Student: The target is a pectinesterase inhibitor domain-containing protein from Escallonia, with this sequence: MYVVGTATSAVPTTFIEGSCKVTRFPAVCVQSLSAQATAIGRDPQKLAQTSLFVSLARAKSTKLFMLQLAKLRGLRANEHAALKDCLDNMDDGVDRLRQSVREFEELVKAQGEDILWHKSNIATWVSSAMDSEETCKDGLNQPALDGKMKNSITTRIEDATKVTSNALAFLNTL

The starting antibody Fv, numbered sequentially along each chain, is: VH: EVQLVESGGGLVQPGGSLRLSCAASGFDFSDSSMTWVRQAPGKGLEWVSVIKYYGFINYADSVKGRFTISRHNSKNTLFLQMNSLRAEDTAVYYCARKEGRIGLAVWGQGTTVTVSS VL: DIQMTQSPSSLSASVGDRVTITCRASQSVKNKLNWYQQKPGKAPKLLIFAASRLFTGAPSRFSGSGSGTDFTLTISSLQPEDFATYYCQQYPYGMPITFGQGTKLEIK

A model of the two together, with the target as the first chain:
Amino acid sequence: MYVVGTATSAVPTTFIEGSCKVTRFPAVCVQSLSAQATAIGRDPQKLAQTSLFVSLARAKSTKLFMLQLAKLRGLRANEHAALKDCLDNMDDGVDRLRQSVREFEELVKAQGEDILWHKSNIATWVSSAMDSEETCKDGLNQPALDGKMKNSITTRIEDATKVTSNALAFLNTL
Amino acid sequence: EVQLVESGGGLVQPGGSLRLSCAASGFDFSDSSMTWVRQAPGKGLEWVSVIKYYGFINYADSVKGRFTISRHNSKNTLFLQMNSLRAEDTAVYYCARKEGRIGLAVWGQGTTVTVSS
Amino acid sequence: DIQMTQSPSSLSASVGDRVTITCRASQSVKNKLNWYQQKPGKAPKLLIFAASRLFTGAPSRFSGSGSGTDFTLTISSLQPEDFATYYCQQYPYGMPITFGQGTKLEIK
């Protein structure tokens, strides 16, 4: 699939694919960013910023999925309790990622020593968000909760955490 | 059996360097976040540094710029390179595994660092 | 940074006593508070995580309570092996991890 000699439509995807090879989760990395290829281009800063925004979107989507599950009839009392605890942790994670995205907007404007300060803040808040997501997942790790609810939430949290891990990897290269 | 074993402690002069090691076994080290915690004689616990499985690293202010945490995943080993040592760095140094919401569930037995002329 | 303040710094008690140790965080840590026991010459052992969850293998006489900024560790009936130093720790709102200064529990 080739157009024009410079392969302009293939080049933005090639940059994402190449950048993702060095992350802990290359397949998730490519899958989560491919739709944003035009916005990213070949810009490492745009790659990091976009990956962080995608991380926030995945965490929010996971939270919304869990809110919908919390409204279902037929959940046992222990399932409701675990879901409420997990939602509280996901809410914390979403807040930290939102904070990180806002700080990245300041990083883009920054010069000199301020760049390192903003990077440090973002890395800290992203790490806190990952801790919250994992706390949610670990709270579901009880034999009494085995079943479709646990599995579906765990799968979504793991996906969100992997996307977020990849974003942090890109931030660290800036 | 999950196990952490520290080594590399000893007596060193102020301004000197030491490298501590923590050998891990019984768990997936590459997927684990690891921490150093120290305890000066007769004092409480003080967090020193963390290295998370996804590459995030941080240090206590008291050691920033002097200490470097690192890991070798294929050898299941955590390290703490300590440079420009001071008397106040004298402590037992513990490595510990960070386990999600559970916290520091697995600790080594500690290795003693004494900084004295 | 989140500061953790324990009270009291030390106390004396007899076997069979009910003992209460408190920990206050400088800002809310929700339920993300752990308790550790440390005997002289030994590494700390995790007792309680998530403010109130008993860690595997910890004796059932230990319980934790609280949320937000104020937390309590309770030993319902003190045993000879419970004489130790106890630490609270906020975990895991990212960095830095902070411990309380410790509470030494001594035999009366």
């Amino acid at each position: 699939m080739y157009v024009v000699g410079t392969a302009t439509s293939a080049v933005p995807t090639t940059f994402i694919e190449g950048s993702c090879k060095v992350t802990r989760f290359p397949a998730v990395c490519v899958q989560s960013l491919s739709a944003q290829a035009t916005a990213i281009g070949r810009d490492p800063q745009k790659l990091a910023q976009t990956s962080l925004f995608v991380s926030l979107a995945r965490a929010k989507s996971t939270k919304l999925f869990m809110l919908q599950l919390a409204k279902l009839r037929g959940l046992r009392a222990n399932e409701h309790a675990a879901l409420k605890d997990c939602l509280d942790n996901m809410d914390d994670g979403v807040d930290r990622l939102r904070q990180s995205v806002r700080e990245f907007e300041e990083l883009v404007k920054a010069q000199g020593e301020d760049i390192l300060w903003h990077k440090s803040n973002i890395a800290t808040w992203v790490s806190s968000a990952m801790d919250s997501e994992e706390t949610c997942k670990d709270g579901l790790n009880q034999p009494a909760l085995d079943g479709k609810m646990k599995n579906s939430i765990t799968t979504r949290i793991e996906d969100a955490t992997k996307v977020t891990s990849n974003a942090l990897a890109f931030l660290n290269t800036l | 059996e999950v196990q952490l074993v520290e080594s590399g402690g000893g007596l060193v002069q102020p301004g000197g360097s030491l490298r501590l090691s923590c050998a891990a076994s019984g768990f997936d080290f590459s997927d684990s976040s690891m921490t150093w915690v120290r305890q000066a004689p007769g004092k409480g616990l003080e967090w020193v540094s963390v290295i998370k499985y996804y590459g995030f690293i941080n240090y206590a202010d008291s050691v920033k710029g002097r200490f470097t945490i690192s890991r070798h995943n294929s050898k299941n080993t955590l390290f703490l390179q300590m440079n420009s040592l001071r008397a106040e760095d004298t402590a037992v140094y513990y490595c510990a595994r960070k386990e999600g919401r559970i916290g520091l569930a697995v600790w080594g037995q500690g290795t003693t660092v004494t900084v004295s002329s | 940074d989140i500061q953790m303040t324990q009270s009291p710094s030390s106390l004396s008690a007899s076997v069979g006593d009910r003992v209460t140790i408190t920990c206050r965080a400088s800002q809310s840590v929700k339920n993300k508070l752990n308790w550790y026991q440390q005997k002289p010459g030994k590494a700390p052992k995790l007792l309680i995580f998530a403010a109130s969850r008993l860690f595997t293998g910890a004796p059932s006489r230990f319980s934790g309570s609280g949320s937000g900024t104020d937390f309590t560790l309770t030993i319902s009936s003190l045993q000879p092996e419970d004489f130790a130093t106890y630490y609270c720790q906020q975990y895991p709102y990212g960095m830095p991890i902070t411990f309380g200064q410790g509470t030494k529990l001594e035999i009366k």

Tutor: Every structure and change in binding we discuss is a computational prediction, not a measurement.

Student: The first candidate is HC K98F, in CDR-H3, where the lysine forms a salt bridge with the target's D131. Would it be preferred over the starting design?

Tutor: Yes, it is predicted to bind better, and it becomes the reference. F98 only grazes D131, while HC Y54 gains a hydrogen bond to that aspartate. HC K52 already pairs with D131, so another lysine there may cost more in shedding its water than it returns.

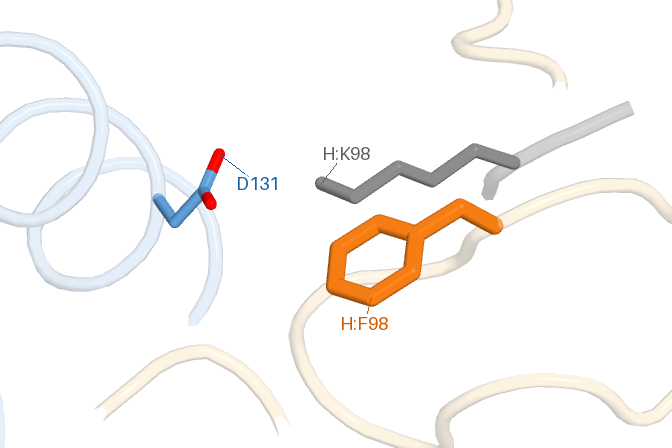
HC K98F near target D131, with the old side chain in gray, the new one in orange and target residues in blue. Each close-up shows one of several predicted models, with close polar atoms joined by dashes; the text counts only contacts that most of the models share.

Student: In LC R53K + Y93H, R53 of CDR-L2 has no consistent contact, and Y93 of CDR-L3 rests against target D92. Does the pair improve or worsen binding?

Tutor: It improves predicted binding, so both mutations join the reference. K53 just reaches target D85, and H93 leaves D92 to brush R96 and S128. A lysine near an aspartate is plausibly helpful, but such light contacts cannot tell us which mutation matters.

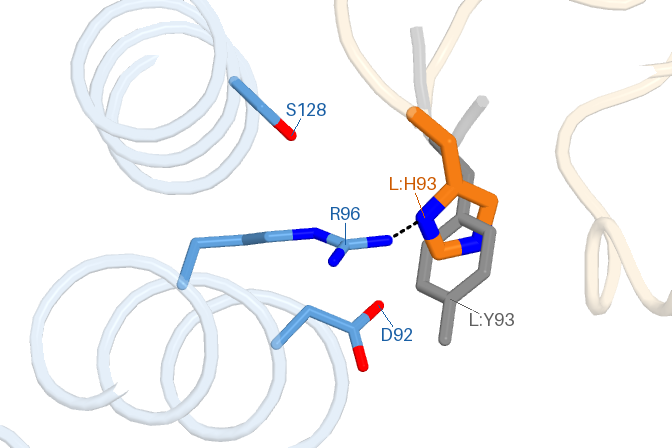
LC Y93H with target D92, R96 and S128.

Student: Now HC Y54N + G100Y. Y54, in CDR-H2, hydrogen-bonds to target S127 and D131 and lies against S127, M130 and L168. G100, in CDR-H3, makes a backbone hydrogen bond to T135. Does binding get better or worse?

Tutor: Much worse, the model predicts. N54 still reaches S127, M130 and L168 but loses the bond to D131. Y100 presses against D131 and T135 without the backbone bond, and HC Y53 and R101 lose contact with target R24 and G139, respectively. Losing a ring at 54 and crowding position 100 could each be costly.

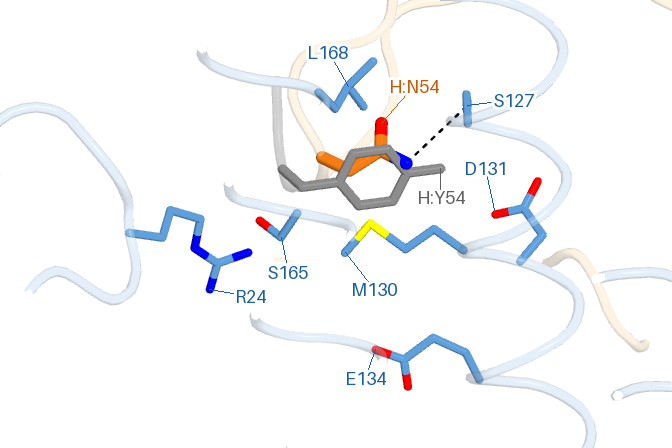
HC Y54N with target residues including S127, M130, D131 and L168.

Student: Does LC H93D undermine what the reference does well? The histidine only brushes target R96 and S128.

Tutor: Yes, predicted binding falls, even though D93 forms a salt bridge with R96. One possible reason is that this face of the target is largely acidic, with D92 nearby, so an added negative charge may cost more than the bridge earns.

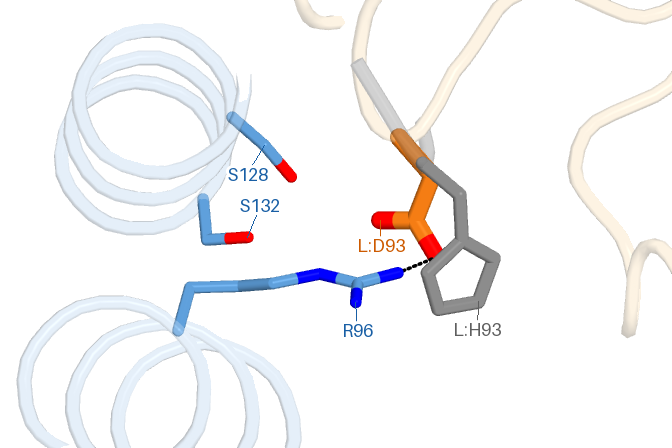
LC H93D with target R96, S128 and S132.

Student: LC H93Y swaps that same lightly touching histidine back to tyrosine. Would it be preferred over the reference?

Tutor: No, neither is predicted to bind better, so H93 stays. Y93 lies against target D92 and R96 and hydrogen-bonds to both, using its backbone for R96, while HC D31 loses its salt bridge with R24. Since undoing Y93H makes little difference, LC R53K probably supplied most of their joint gain.

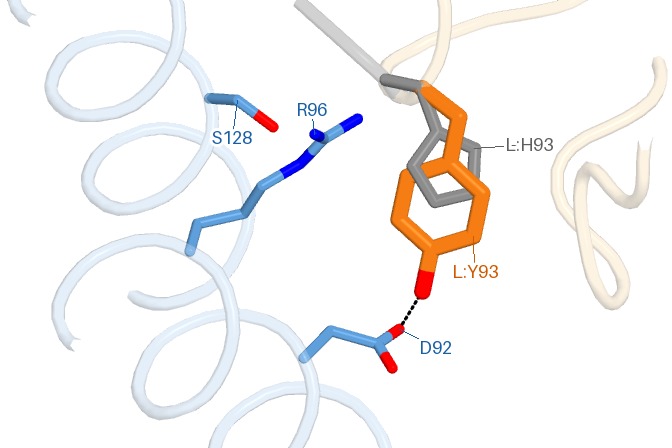
LC H93Y with target D92, R96 and S128.

Student: HC G55, in CDR-H2, has no lasting contact with the target. Does G55H improve or worsen binding?

Tutor: It worsens it in the model. H55 settles against target L168 and A169 and makes a backbone hydrogen bond to N172, but its neighbours shift. HC Y53 trades R24 for M130 and D131, and HC Y54 loses its hydrogen bonds to S127. Glycine may permit the loop shape that seats both tyrosines.

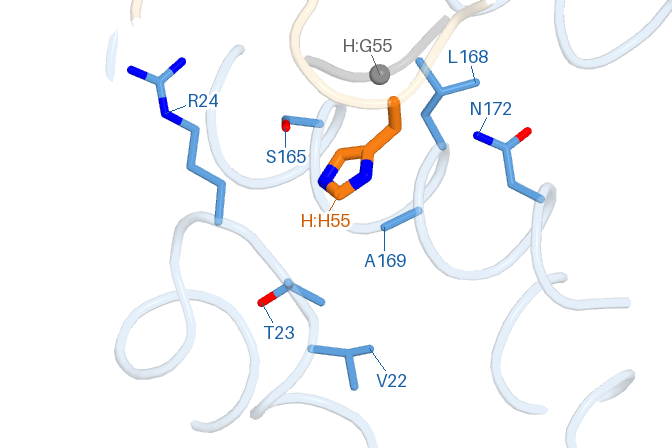
HC G55H with target residues including R24, L168, A169 and N172.

Student: Take HC K52L + LC K53S. K52, in CDR-H2, has a hydrogen bond to target S127 and a salt bridge with D131, while K53 just reaches D85. Is binding better or worse?

Tutor: Far worse, by prediction, and the complex has no reliable modelled arrangement. Both mutations remove a positive charge facing an aspartate. I suspect K52 matters more, since leucine can replace neither of its polar interactions, but the pair does not isolate it.

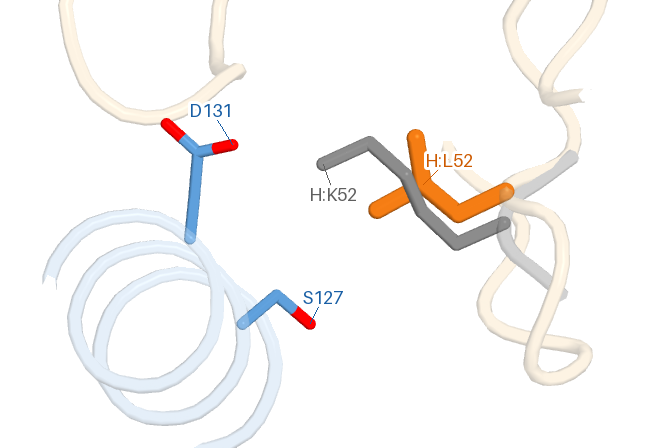
HC K52L with target S127 and D131.

Student: Does HC G100D undermine the reference? The glycine contributes its backbone hydrogen bond to target T135.

Tutor: Yes, it is predicted to undermine it severely. The backbone bond survives, but D100 sits against target D131 and E134, and HC R101 loses contact with G139. Repulsion among the carboxylates is the likely cause, and a new backbone bond from LC G94 to D131 does not make up for it.

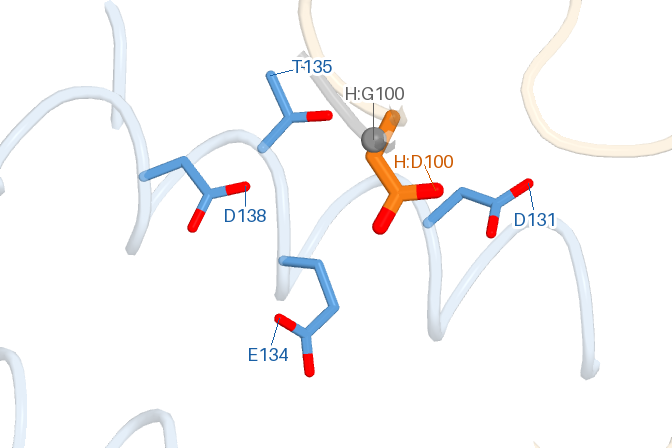
HC G100D with target D131, E134, T135 and D138.

Student: HC Y54R replaces the tyrosine that bonds to target S127 and D131 and covers M130 and L168. Would that candidate be preferred?

Tutor: No, the reference is expected to bind far better. The candidate cannot be placed with confidence, so any reason is tentative. Arginine is probably a poor substitute for an aromatic ring on the nonpolar M130 and L168, and it may bring positive charge near target R24.

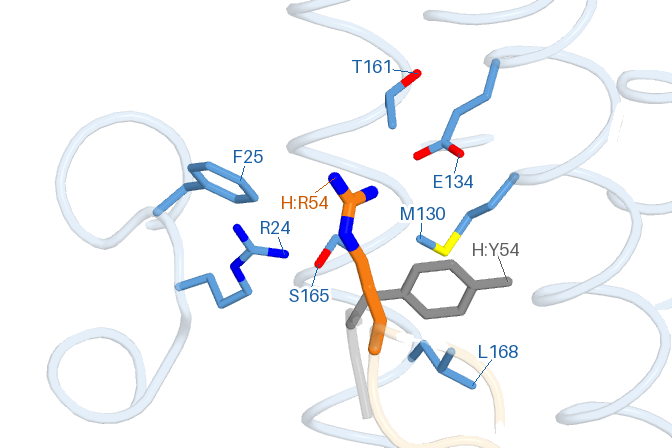
HC Y54R with target residues including R24, M130, E134 and L168.

Student: HC Y53, in CDR-H2, lies against target R24 and E134 and hydrogen-bonds to E134. Does Y53L improve or worsen binding?

Tutor: It worsens predicted binding greatly, leaving no dependable picture of the complex. Leucine has neither a flat ring to lay against R24 nor a hydroxyl for E134, which suggests that hydrophobic bulk alone is not enough here.

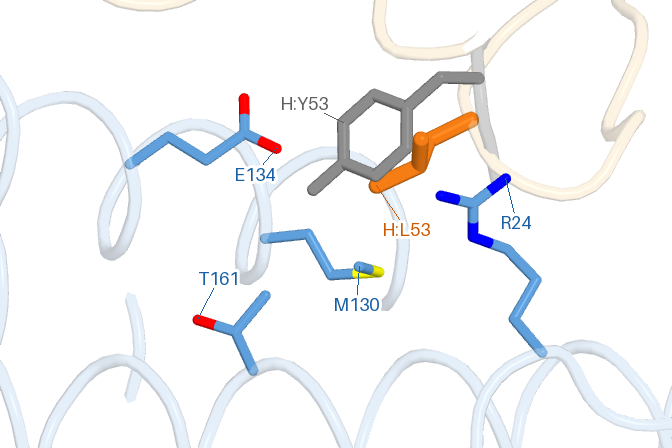
HC Y53L laid onto the reference's pose, with target R24, M130, E134 and T161.

Student: HC Y53Q + F98L changes that same tyrosine, along with the phenylalanine that grazes target D131. Does binding get better or worse?

Tutor: Worse, the model says. Q53 makes a backbone hydrogen bond to R24 but loses E134, and L98 makes no persistent contact. HC Y54 moves off S127 toward R24 and F25, while LC Y91 gains a bond to D131. Y53 may help hold its neighbour in place, though F98L could share the blame.

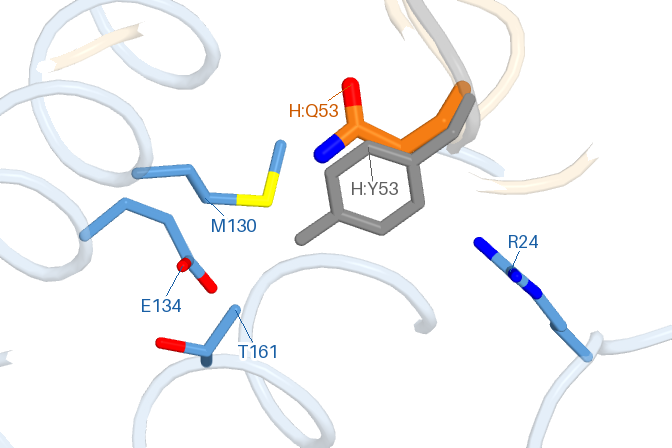
HC Y53Q with target R24, M130, E134 and T161.

Student: Does HC Y54E undermine what the tyrosine achieves at target S127, M130, D131 and L168?

Tutor: Yes, modelled binding is weaker. E54 finds plenty to do: a salt bridge with R24, a hydrogen bond to S165, a backbone bond to N172, and packing against M130, S165, L168 and A169. But it gives up S127 and D131. Tyrosine seems to fit best because it covers the nonpolar patch while also reaching those polar partners.

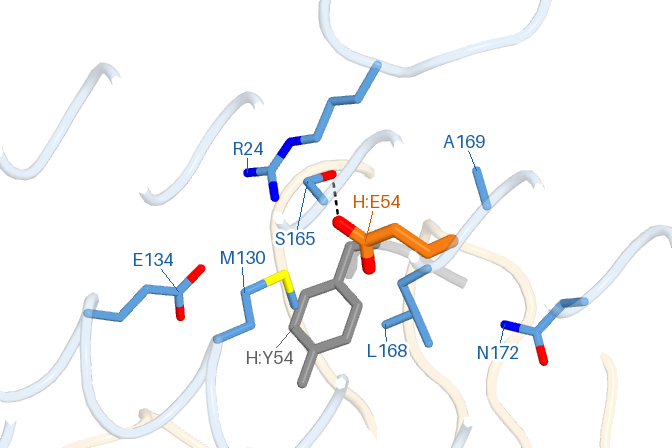
HC Y54E with target residues including R24, M130, S165, L168 and N172.

Student: HC G100A adds a methyl group to the glycine whose backbone bonds to target T135. Would it be preferred over the reference?

Tutor: Yes, it is predicted to bind better and becomes the new reference. A100 keeps the T135 bond and now nestles against D131. The methyl probably fills a small gap without the charge of aspartate or the bulk of tyrosine, and it may also steady the loop.

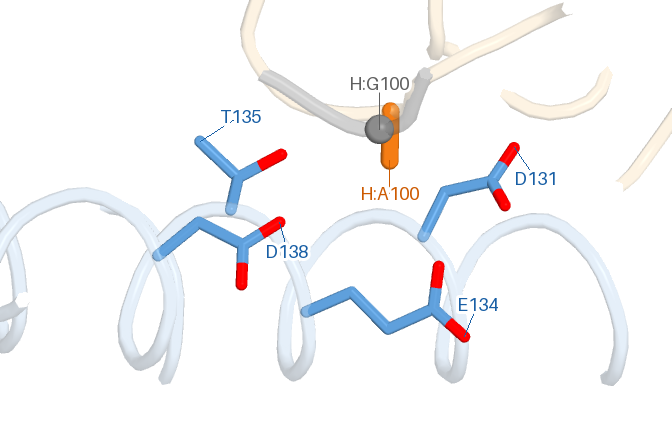
HC G100A with target D131, E134, T135 and D138.

Student: In HC K52D + LC K30T, K52 bonds to target S127 and pairs with D131, and K30, in CDR-L1, has a salt bridge with D92. Does this improve or worsen binding?

Tutor: It worsens the prediction sharply, and no trustworthy binding pose emerges. Both salt bridges become impossible, and D52 would face D131 with the same charge. That fits an important role for K52, although it again changes alongside another lysine.

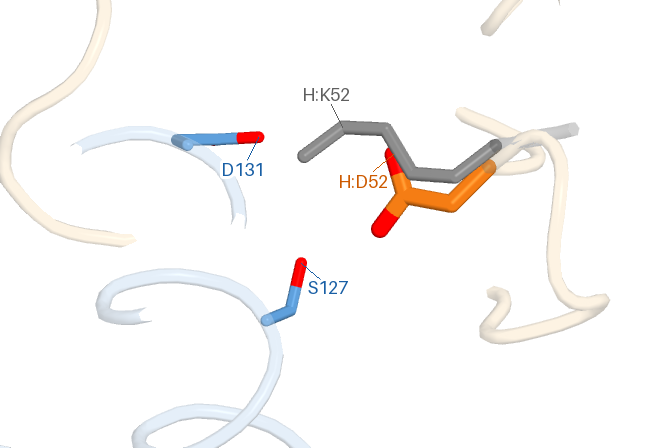
HC K52D laid onto the reference's pose, with target S127 and D131.

Student: HC A100H + LC K30Y replaces the alanine that touches target D131 and bonds to T135, and the lysine paired with D92. Is binding better or worse?

Tutor: Much worse, as computed. H100 lies against D131, E134 and T135 and hydrogen-bonds to D138, but the backbone bond to T135 goes. Y30 touches D92 without a salt bridge. Despite some new contacts elsewhere, HC R101 loses its packing on D138 and G139, and HC D31 its bridge to R24. Crowding at 100 and the lost charge at 30 may both contribute.

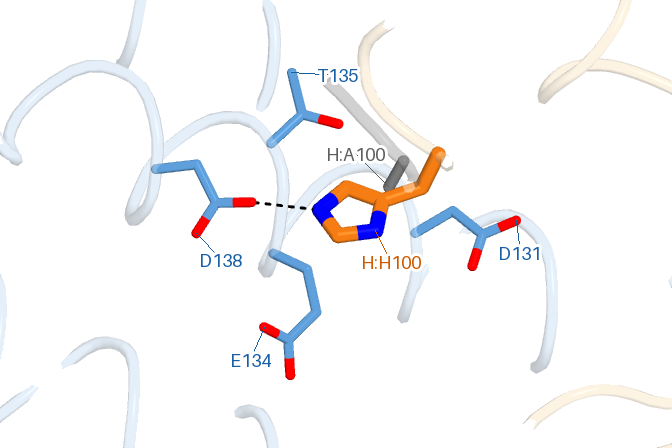
HC A100H with target D131, E134, T135 and D138.

Student: Which design comes out best overall?

Tutor: The one carrying HC K98F + G100A and LC R53K + Y93H. It is predicted to bind far better than the start, with a confidently modelled interface. Its sequence is: VH: EVQLVESGGGLVQPGGSLRLSCAASGFDFSDSSMTWVRQAPGKGLEWVSVIKYYGFINYADSVKGRFTISRHNSKNTLFLQMNSLRAEDTAVYYCARFEARIGLAVWGQGTTVTVSS VL: DIQMTQSPSSLSASVGDRVTITCRASQSVKNKLNWYQQKPGKAPKLLIFAASKLFTGAPSRFSGSGSGTDFTLTISSLQPEDFATYYCQQYPHGMPITFGQGTKLEIK

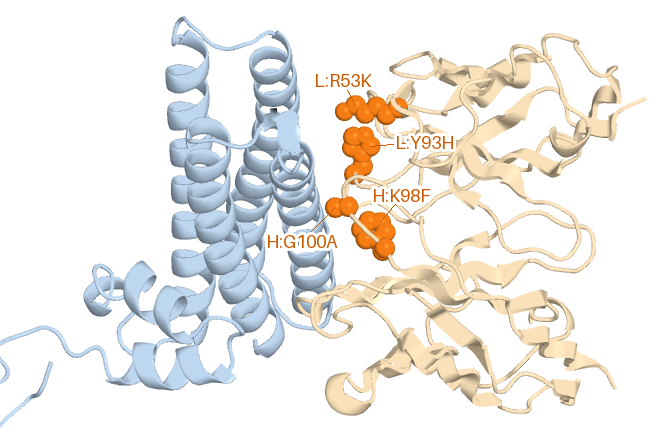
The final complex, with the target in pale blue, the binder in pale orange and the side chains that differ from the start as orange spheres.

Student: So what does this target want from a binder?

Tutor: The predictions favor a binder that meets its acidic helical face with well-placed positive charges: HC K52 at D131, LC K30 at D92 and LC K53 at D85. They favor tyrosines at HC 53, for target R24 and E134, and at HC 54, for S127, M130, D131 and L168, followed by glycine at HC 55. HC 100 does best as a small, uncharged alanine, and HC 98 does better as phenylalanine than as lysine. LC 93 accepts histidine or tyrosine.

The modelled interface also includes HC D31 with R24, HC F56 on A123, T124 and S127, HC R101 on T135, D138 and G139, and LC K32 with N89, though no candidate varies them.

The predictions argue against acidic residues at HC 54, HC 100 or LC 93, against replacing either CDR-H2 tyrosine, and probably against removing the paired lysines or adding bulk at HC 100. Extra contacts tend not to pay when they displace those already in place.